# Designing a minibinder for a NUDIX domain

A charged protein surface poses a chemical problem: its side chains are already well served by water, and a binder that covers them must offer something in return. Here the surface belongs to a NUDIX domain-containing protein from Candidatus Nanohaloarchaea, and the candidate is an 84-residue minibinder. All structures and binding effects below are computed, not measured.

Target sequence: MADFYLAANALIKEDGKYLMVQEGKEHVKGTYNIPGGGVEHGENPVEAVKREVMEETGLEVTSIDGLIGVFNSYSSKDGHPVIVHVFSCQVEDKEPEPQKDEEILEAEFKDPDNIQRDKLRNDIVERAIRLKSKESLLPVESFEEYRHPYMDSEPTPD

Starting binder: GPLRKKIIKPVVKIRVKKGEDINAALKKLEGEKKEAEKLAKKLKADESKIKITPRPPSPLEDDDIAWIVVLIVRIKQTVPADAN

Predicted complex (target, then binder):
């Protein structure tokens, strides 16, 4: 089966710095990434990015400026291809309040140019910054879709 | 009780492994929800949203995760920025 998984991540800039989360998963522990994660059943990538920013940083997304780009990646768990949507987002004006646990060690605004390359989770943050500086953003309305009732309400049966 | 600094987290997330009891996670978060509700009432919040959501994991979660259970706490006041 050809499985392509979807992820959504947020590029959030304030005062020349970007909102970053420090990964806690064993194979990437201590590296920084932009907040985000897997698109879940019953949501689109816009919904996913808003949820992930809240869950990883405690900050509410107040607006989405647009889609910066779509990036190929792979799950570090099992090598499945992952399609990463990166959105330019705005958040409420307050300090991040992450739930620090095994998966998220820290959330903070950082300048990625001051992060050593081997402390960055991957090159997506750098490529997204470059692409945003050179290209118009795509509007997010293309991600609107009919909400399927069964997918929102059904837990996994035992 | 005596004066203590209380911190209500905006998000509490529990990953429930296959074979574990999801109801134990829900019960723990119900306790946290009740504490958040008491704080909202004490603060005379203009608006609050305090919600527990169980949901299945995305495929990017570890294979042994059966459920994700999240408590989200939002408490809004008329004078929000300076209150601590």
């Amino acid at each position: 089966m050809a499985d392509f998984y979807l992820a959504a991540n947020a590029l959030i800039k304030e005062d020349g710095k970007y909102l970053m989360v420090q990964e806690g998963k064993e194979h990437v522990k201590g590296t920084y990434n932009i907040p985000g994660g897997g698109v879940e059943h019953g949501e689109n990538p816009v919904e996913a990015v808003k949820r992930e920013v809240m869950e990883e940083t405690g900050l509410e997304v107040t607006s989405i400026d647009g889609l910066i780009g779509v990036f190929n990646s792979y799950s570090s768990k099992d090598g499945h291809p992952v399609i990463v949507h990166v959105f330019s987002c705005q958040v409420e004006d307050k300090e991040p309040e992450p739930q620090k646990d095994e998966e998220i060690l820290e959330a903070e605004f950082k300048d990625p140019d001051n992060i050593q390359r081997d402390k960055l989770r991957n090159d997506i943050v750098e490529r997204a910054i470059r692409l945003k500086s050179k290209e118009s953003l795509l509007p997010v309305e293309s991600f609107e879709e009919y909400r399927h009732p069964y997918m929102d309400s059904e837990p996994t049966p035992d | 009780g005596p004066l203590r600094k209380k911190i209500i987290k905006p998000v509490v997330k529990i990953r429930v492994k296959k074979g574990e009891d999801i109801n134990a996670a829900l019960k723990k978060l119900e306790g946290e929800k009740k504490e958040a509700e008491k704080l909202a009432k004490k603060l005379k919040a203009d608006e609050s949203k305090i919600k527990i959501t169980p949901r299945p994991p995305s495929p990017l979660e570890d294979d042994d995760i059966a459920w994700i259970v999240v408590l989200i706490v939002r408490i809004k006041q008329t004078v929000p920025a300076d209150a601590n």

Each round mutates the reference, meaning the best design so far, and is compared with it.

## The strands and the loop

Round 1. What does R55E do in the binder's second strand?

Prediction: It is predicted to be severely damaging. Binder Arg55 lies against target Glu40 and forms salt bridges with both Glu40 and Glu55, despite the nearby positive charge of target Arg51. With glutamate, no reliable binding pose emerges, probably because two attractions become repulsions.

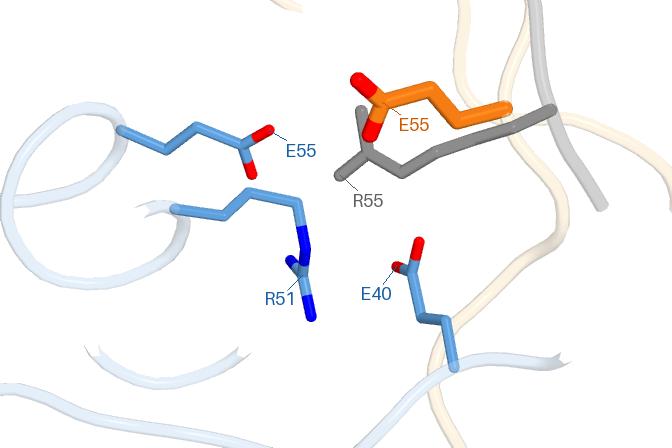
R55E beside target Glu40, Arg51 and Glu55, with the old side chain gray, the new one orange and target residues blue. The close-ups each come from a single predicted structure, whose polar contacts are dashed; a bond that most other predictions lack is treated as absent in the text.

Round 2. How does K13S+R74Y, in the first and third strands, fare?

Prediction: The pair is expected to be very harmful. Binder Lys13 forms a salt bridge with target Glu55, while binder Arg74 rests on target Met54 and pairs with Glu60. Neither replacement is charged, and the binder's placement becomes uncertain. The two mutations' shares cannot be separated.

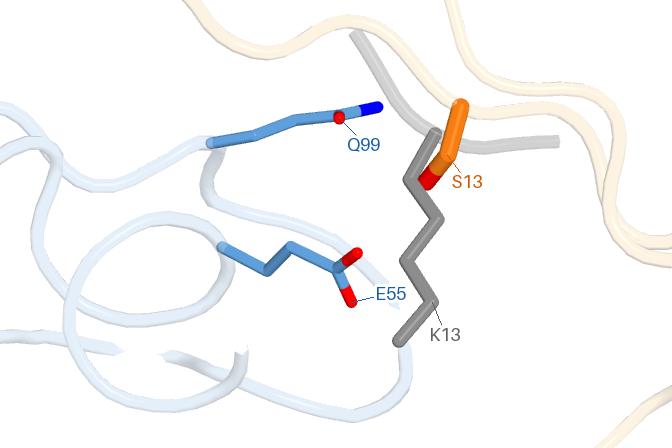
K13S with target Glu55 and Gln99.

Round 3. What follows from R15E in the first strand?

Prediction: The reversal is predicted to be highly damaging. Binder Arg15 touches target Glu103 and complements its charge. Glutamate would put acid against acid, a likely reason why no dependable complex is modelled.

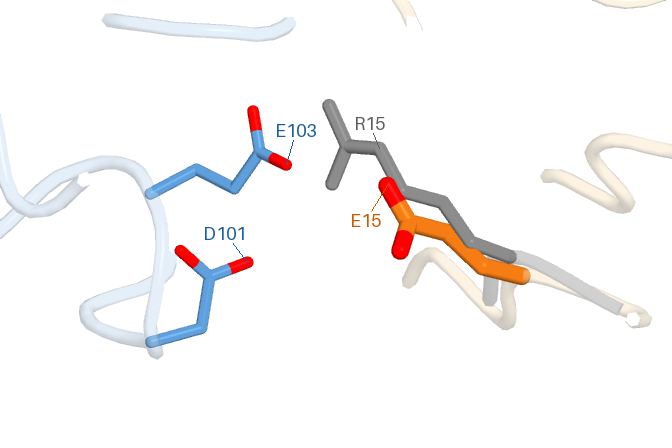
R15E near target Asp101 and Glu103.

Round 4. What is the effect of K13Q on its own?

Prediction: This mutation is predicted to be strongly harmful. Binder Lys13 lies along target Glu55, forms a salt bridge with it, and hydrogen-bonds through its backbone to target Gln99. Glutamine is long and polar but neutral. The lack of a convincing pose suggests that the charge matters.

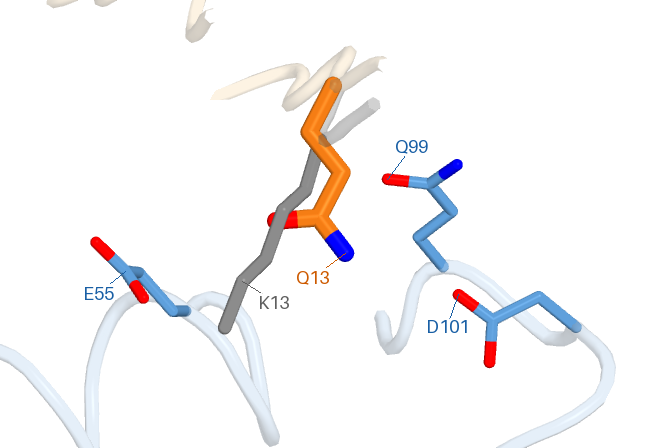
K13Q among target Glu55, Gln99 and Asp101.

Round 5. How does the second strand respond to R55H?

Prediction: Histidine is expected to be very damaging, leaving the complex poorly defined. Shorter than arginine and mostly uncharged at neutral pH, it probably cannot bridge target Glu40 and Glu55. Merely avoiding a negative charge seems insufficient.

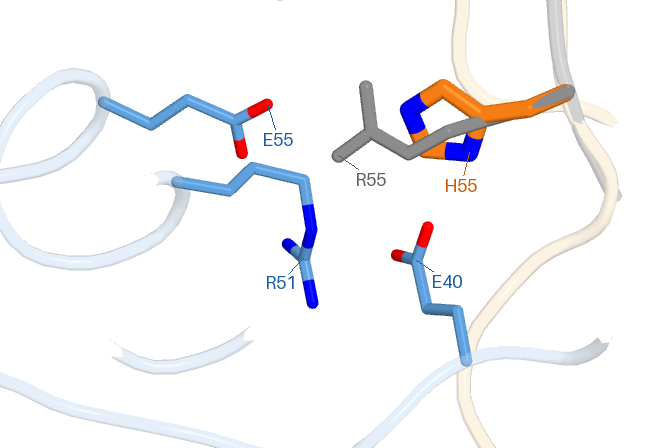
R55H with target Glu40, Arg51 and Glu55.

Round 6. What happens with E61P in the binder's loop?

Prediction: Proline is predicted to be severely harmful. Binder Glu61 sits unfavorably near target Glu103, but its backbone hydrogen-bonds to target Lys77. Although proline removes the like charge, no trustworthy pose results. Its ring restricts the backbone and may distort the loop that meets Lys77.

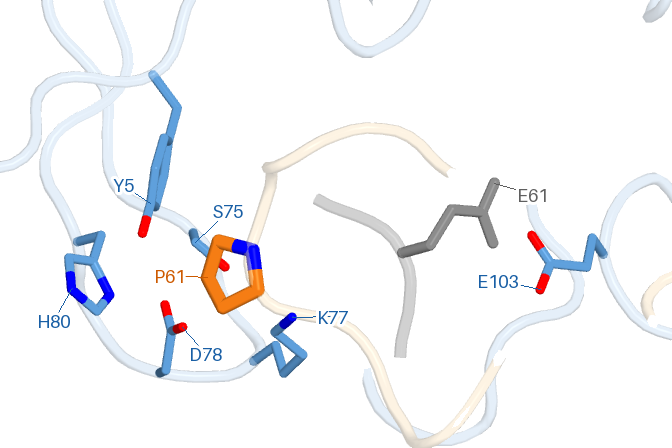
E61P with nearby target residues, including Tyr5, Lys77 and Glu103.

Round 7. Where does R55D leave the design?

Prediction: It is far behind, as aspartate is predicted to be highly damaging and gives no settled pose. All three replacements tried for binder Arg55 take away a long, positive side chain, which suggests that its two salt bridges to target Glu40 and Glu55 outweigh any repulsion from Arg51.

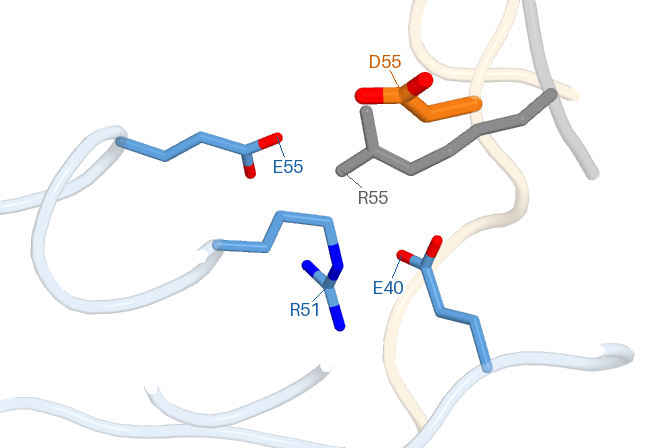
R55D alongside target Glu40, Arg51 and Glu55.

Round 8. What comes of K13G+S58P, in the first strand and the loop?

Prediction: Together they are expected to be very harmful, with no clear docking position. Glycine removes the binder's lysine from target Glu55, and proline stiffens the loop where binder Ser58 nestles against target Gly38 and Glu40. Losing the lysine could be explanation enough, so proline's own effect is unknown.

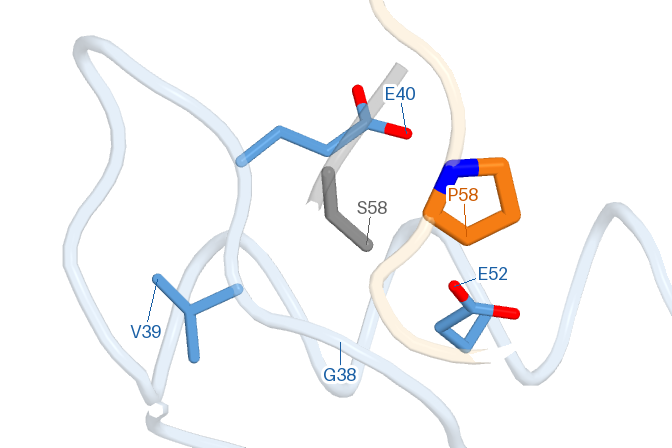
S58P next to target Gly38, Val39, Glu40 and Glu52.

## The first helix

Round 9. What does E32K+E37I do in the binder's first helix?

Prediction: The combination is predicted to be advantageous and becomes the reference. Neither position holds a steady contact with the target, before or after. Elsewhere, binder Ile7 and Lys9 now touch target Asp93, with Lys9 forming a salt bridge, while binder Pro10 loosens from target Glu97.

Removing two acids and adding a lysine makes the binder more positive, which may suit this acidic site. The effect appears indirect, and neither mutation can be credited alone.

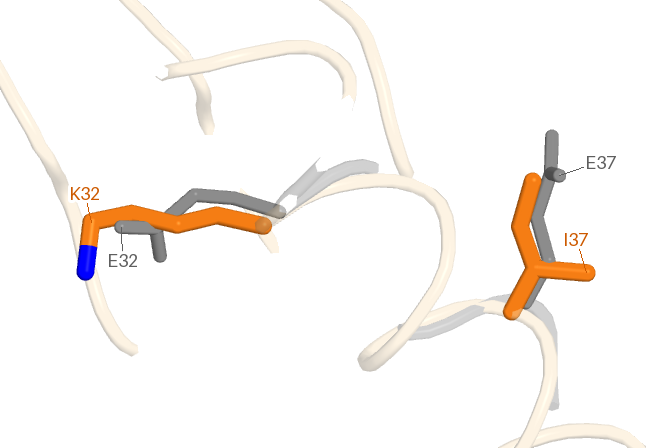
E32K+E37I, with no target residue close enough to be drawn.

## The loop and its neighboring strands

Round 10. How does S58Y+I72Y, in the loop and third strand, compare?

Prediction: The two tyrosines are predicted to be severely damaging. In the reference, binder Ser58 fits against target Gly38 and Glu40, and binder Ile72 makes a nonpolar contact with target Met54. The variant has no credible pose. A bulky ring could crowd either spot, but this round cannot tell which.

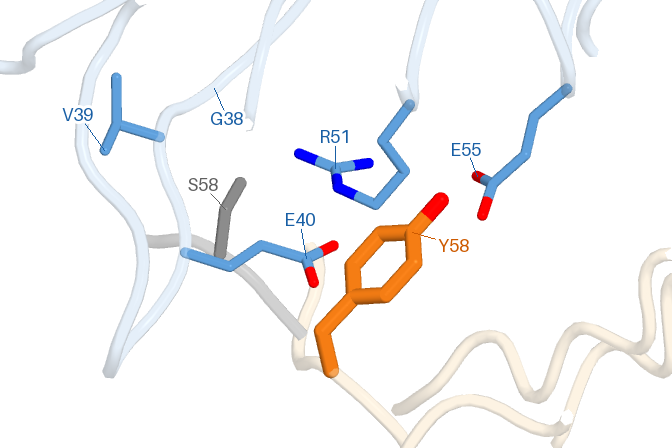
S58Y with target Gly38, Val39, Glu40, Arg51 and Glu55.

Round 11. What is the result of K13E+D63E, in the first strand and the loop?

Prediction: This pair is expected to be highly harmful, and the binder cannot be placed with assurance. Binder Lys13 now lies near target Arg51, which glutamate might welcome, but reversing the charge would sacrifice the salt bridge to target Glu55. D63E keeps the charge that pairs with target Lys77 while lengthening the side chain. The reversal is the likelier cause, though it is not tested alone.

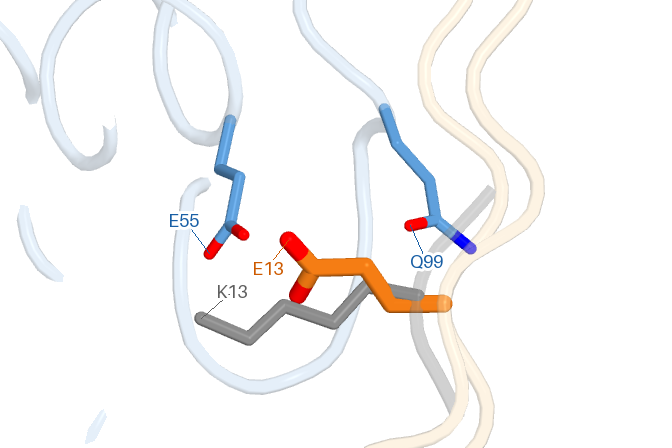
K13E facing target Glu55 and Gln99.

Round 12. And what about K13H?

Prediction: Histidine is predicted to be strongly damaging, again without a well-defined complex. It offers neither lysine's reach nor its dependable charge. Every variant at binder position 13 gives up the positive partner for target Glu55, which is the simplest explanation for their shared outcome.

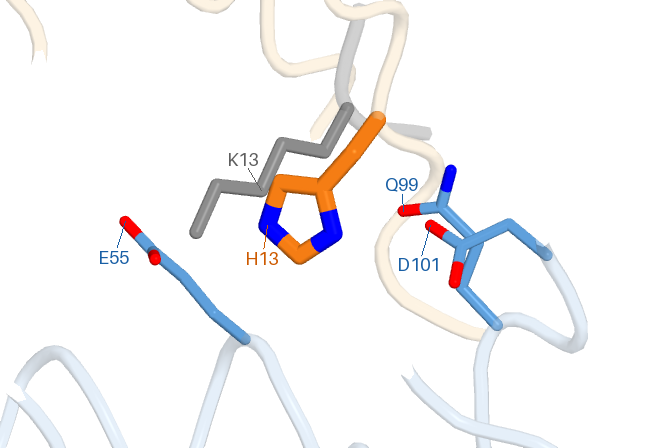
K13H near target Glu55, Gln99 and Asp101.

## The early part of the first strand

Round 13. What does P10E change?

Prediction: It is predicted to be helpful, and the new reference carries it with E32K+E37I. Binder Pro10 only grazes target Glu97, whereas Glu10 lies against target Lys100. Binder Val11 gains a backbone-to-backbone hydrogen bond with Lys100, and binder Arg15 gains a salt bridge to target Asp101. Binder Lys13 trades its backbone hydrogen bond to target Gln99 for packing against that residue.

Binder Val11 leaves target Met54, and binder Asp62 escapes the like charge of target Glu103. Removing proline may free the strand to align with the target's backbone, so the benefit need not come from glutamate's charge.

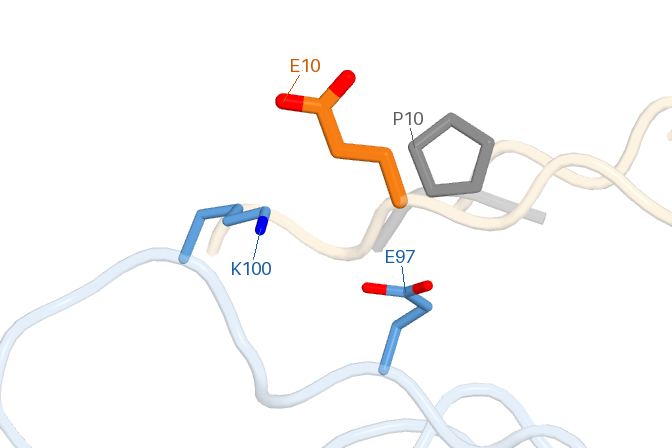
P10E with target Glu97 and Lys100.

Round 14. What happens with K9P, one position earlier?

Prediction: The mutation is predicted to be very harmful. Binder Lys9 lies against target Gly58, Leu59 and Glu97, forms a salt bridge with Asp93, and hydrogen-bonds to the backbone of Glu95. Pro9 keeps no steady contact. Binder Ile7 also leaves target Asp93, and binder Glu10 and Val11 lose their hold on target Lys100.

Binder Lys13 regains its hydrogen bond to target Gln99, and binder Arg74 pairs with target Glu92, though close to the positive Lys94. These gains apparently cannot offset the loosened strand.

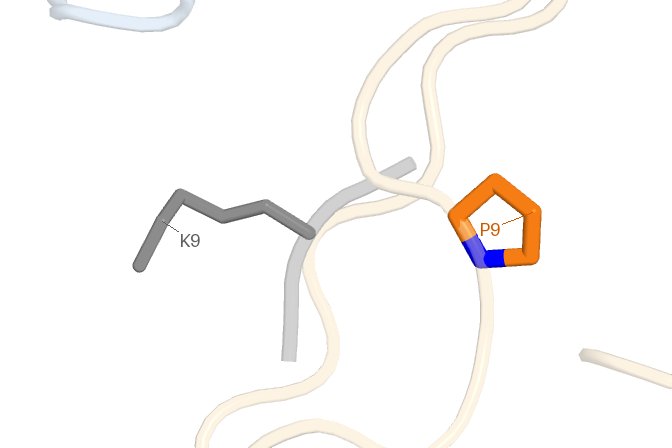
K9P, with no target residue near enough to be drawn.

## The second strand

Round 15. How does P54V affect the design?

Prediction: Valine is predicted to be advantageous and is kept. Binder position 54 has no steady target contact with either side chain, so contacts do not explain the gain. Valine suits strands better than proline does and may steady the neighboring binder Arg55.

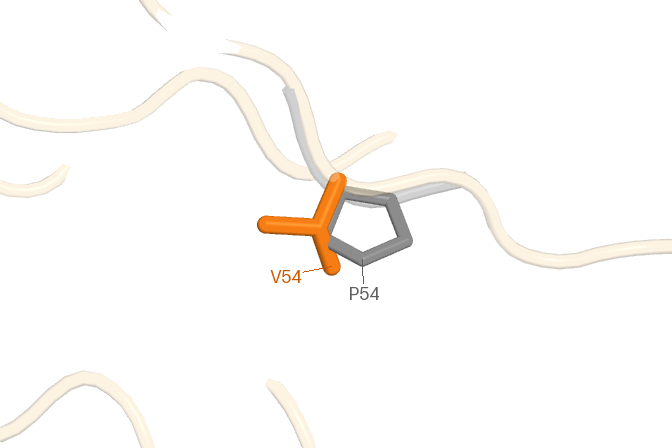
P54V, with no target residue within drawing distance.

## What this target wants

The best design carries P10E+E32K+E37I+P54V and is predicted to bind far better than the start, with a confidently modelled interface.

Final binder: GPLRKKIIKEVVKIRVKKGEDINAALKKLEGKKKEAIKLAKKLKADESKIKITVRPPSPLEDDDIAWIVVLIVRIKQTVPADAN

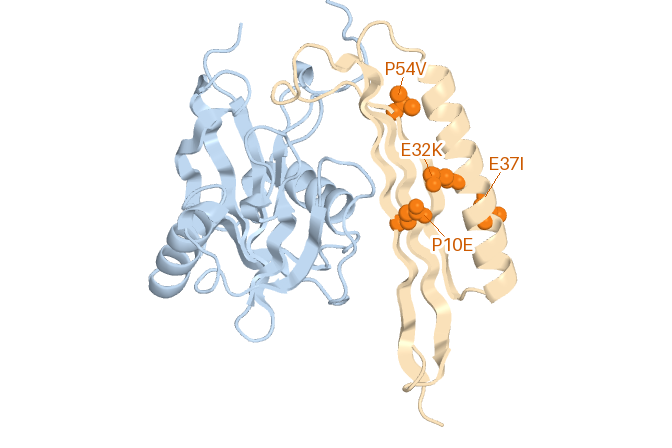
The whole final complex, with the target pale blue, the binder pale orange and side chains that differ from the start as orange spheres.

Above all, the predictions favor long, positive binder side chains facing the target's acids: Lys9 at Asp93, Lys13 at Glu55, Arg15 at Asp101 and Glu103, and Arg55 between Glu40 and Glu55. Every neutral or acidic replacement tried at these positions is predicted to be very damaging.

The modelled loop supplies the opposite charge, with binder Asp62 meeting target Lys25 and binder Asp63 meeting target Lys77. Nonpolar contacts come from binder Pro59 and Leu60 on target Tyr5, and binder Ile72 on target Met54, though none is tested alone. A small residue at binder position 58 looks prudent, on the evidence of paired mutations only.

The predictions favor avoiding proline at binder positions 9 and 61, and replacing it with glutamate at 10 and valine at 54. They also favor Lys32 together with Ile37 in the binder's helix, so positions that make no steady contact with the target deserve attention too.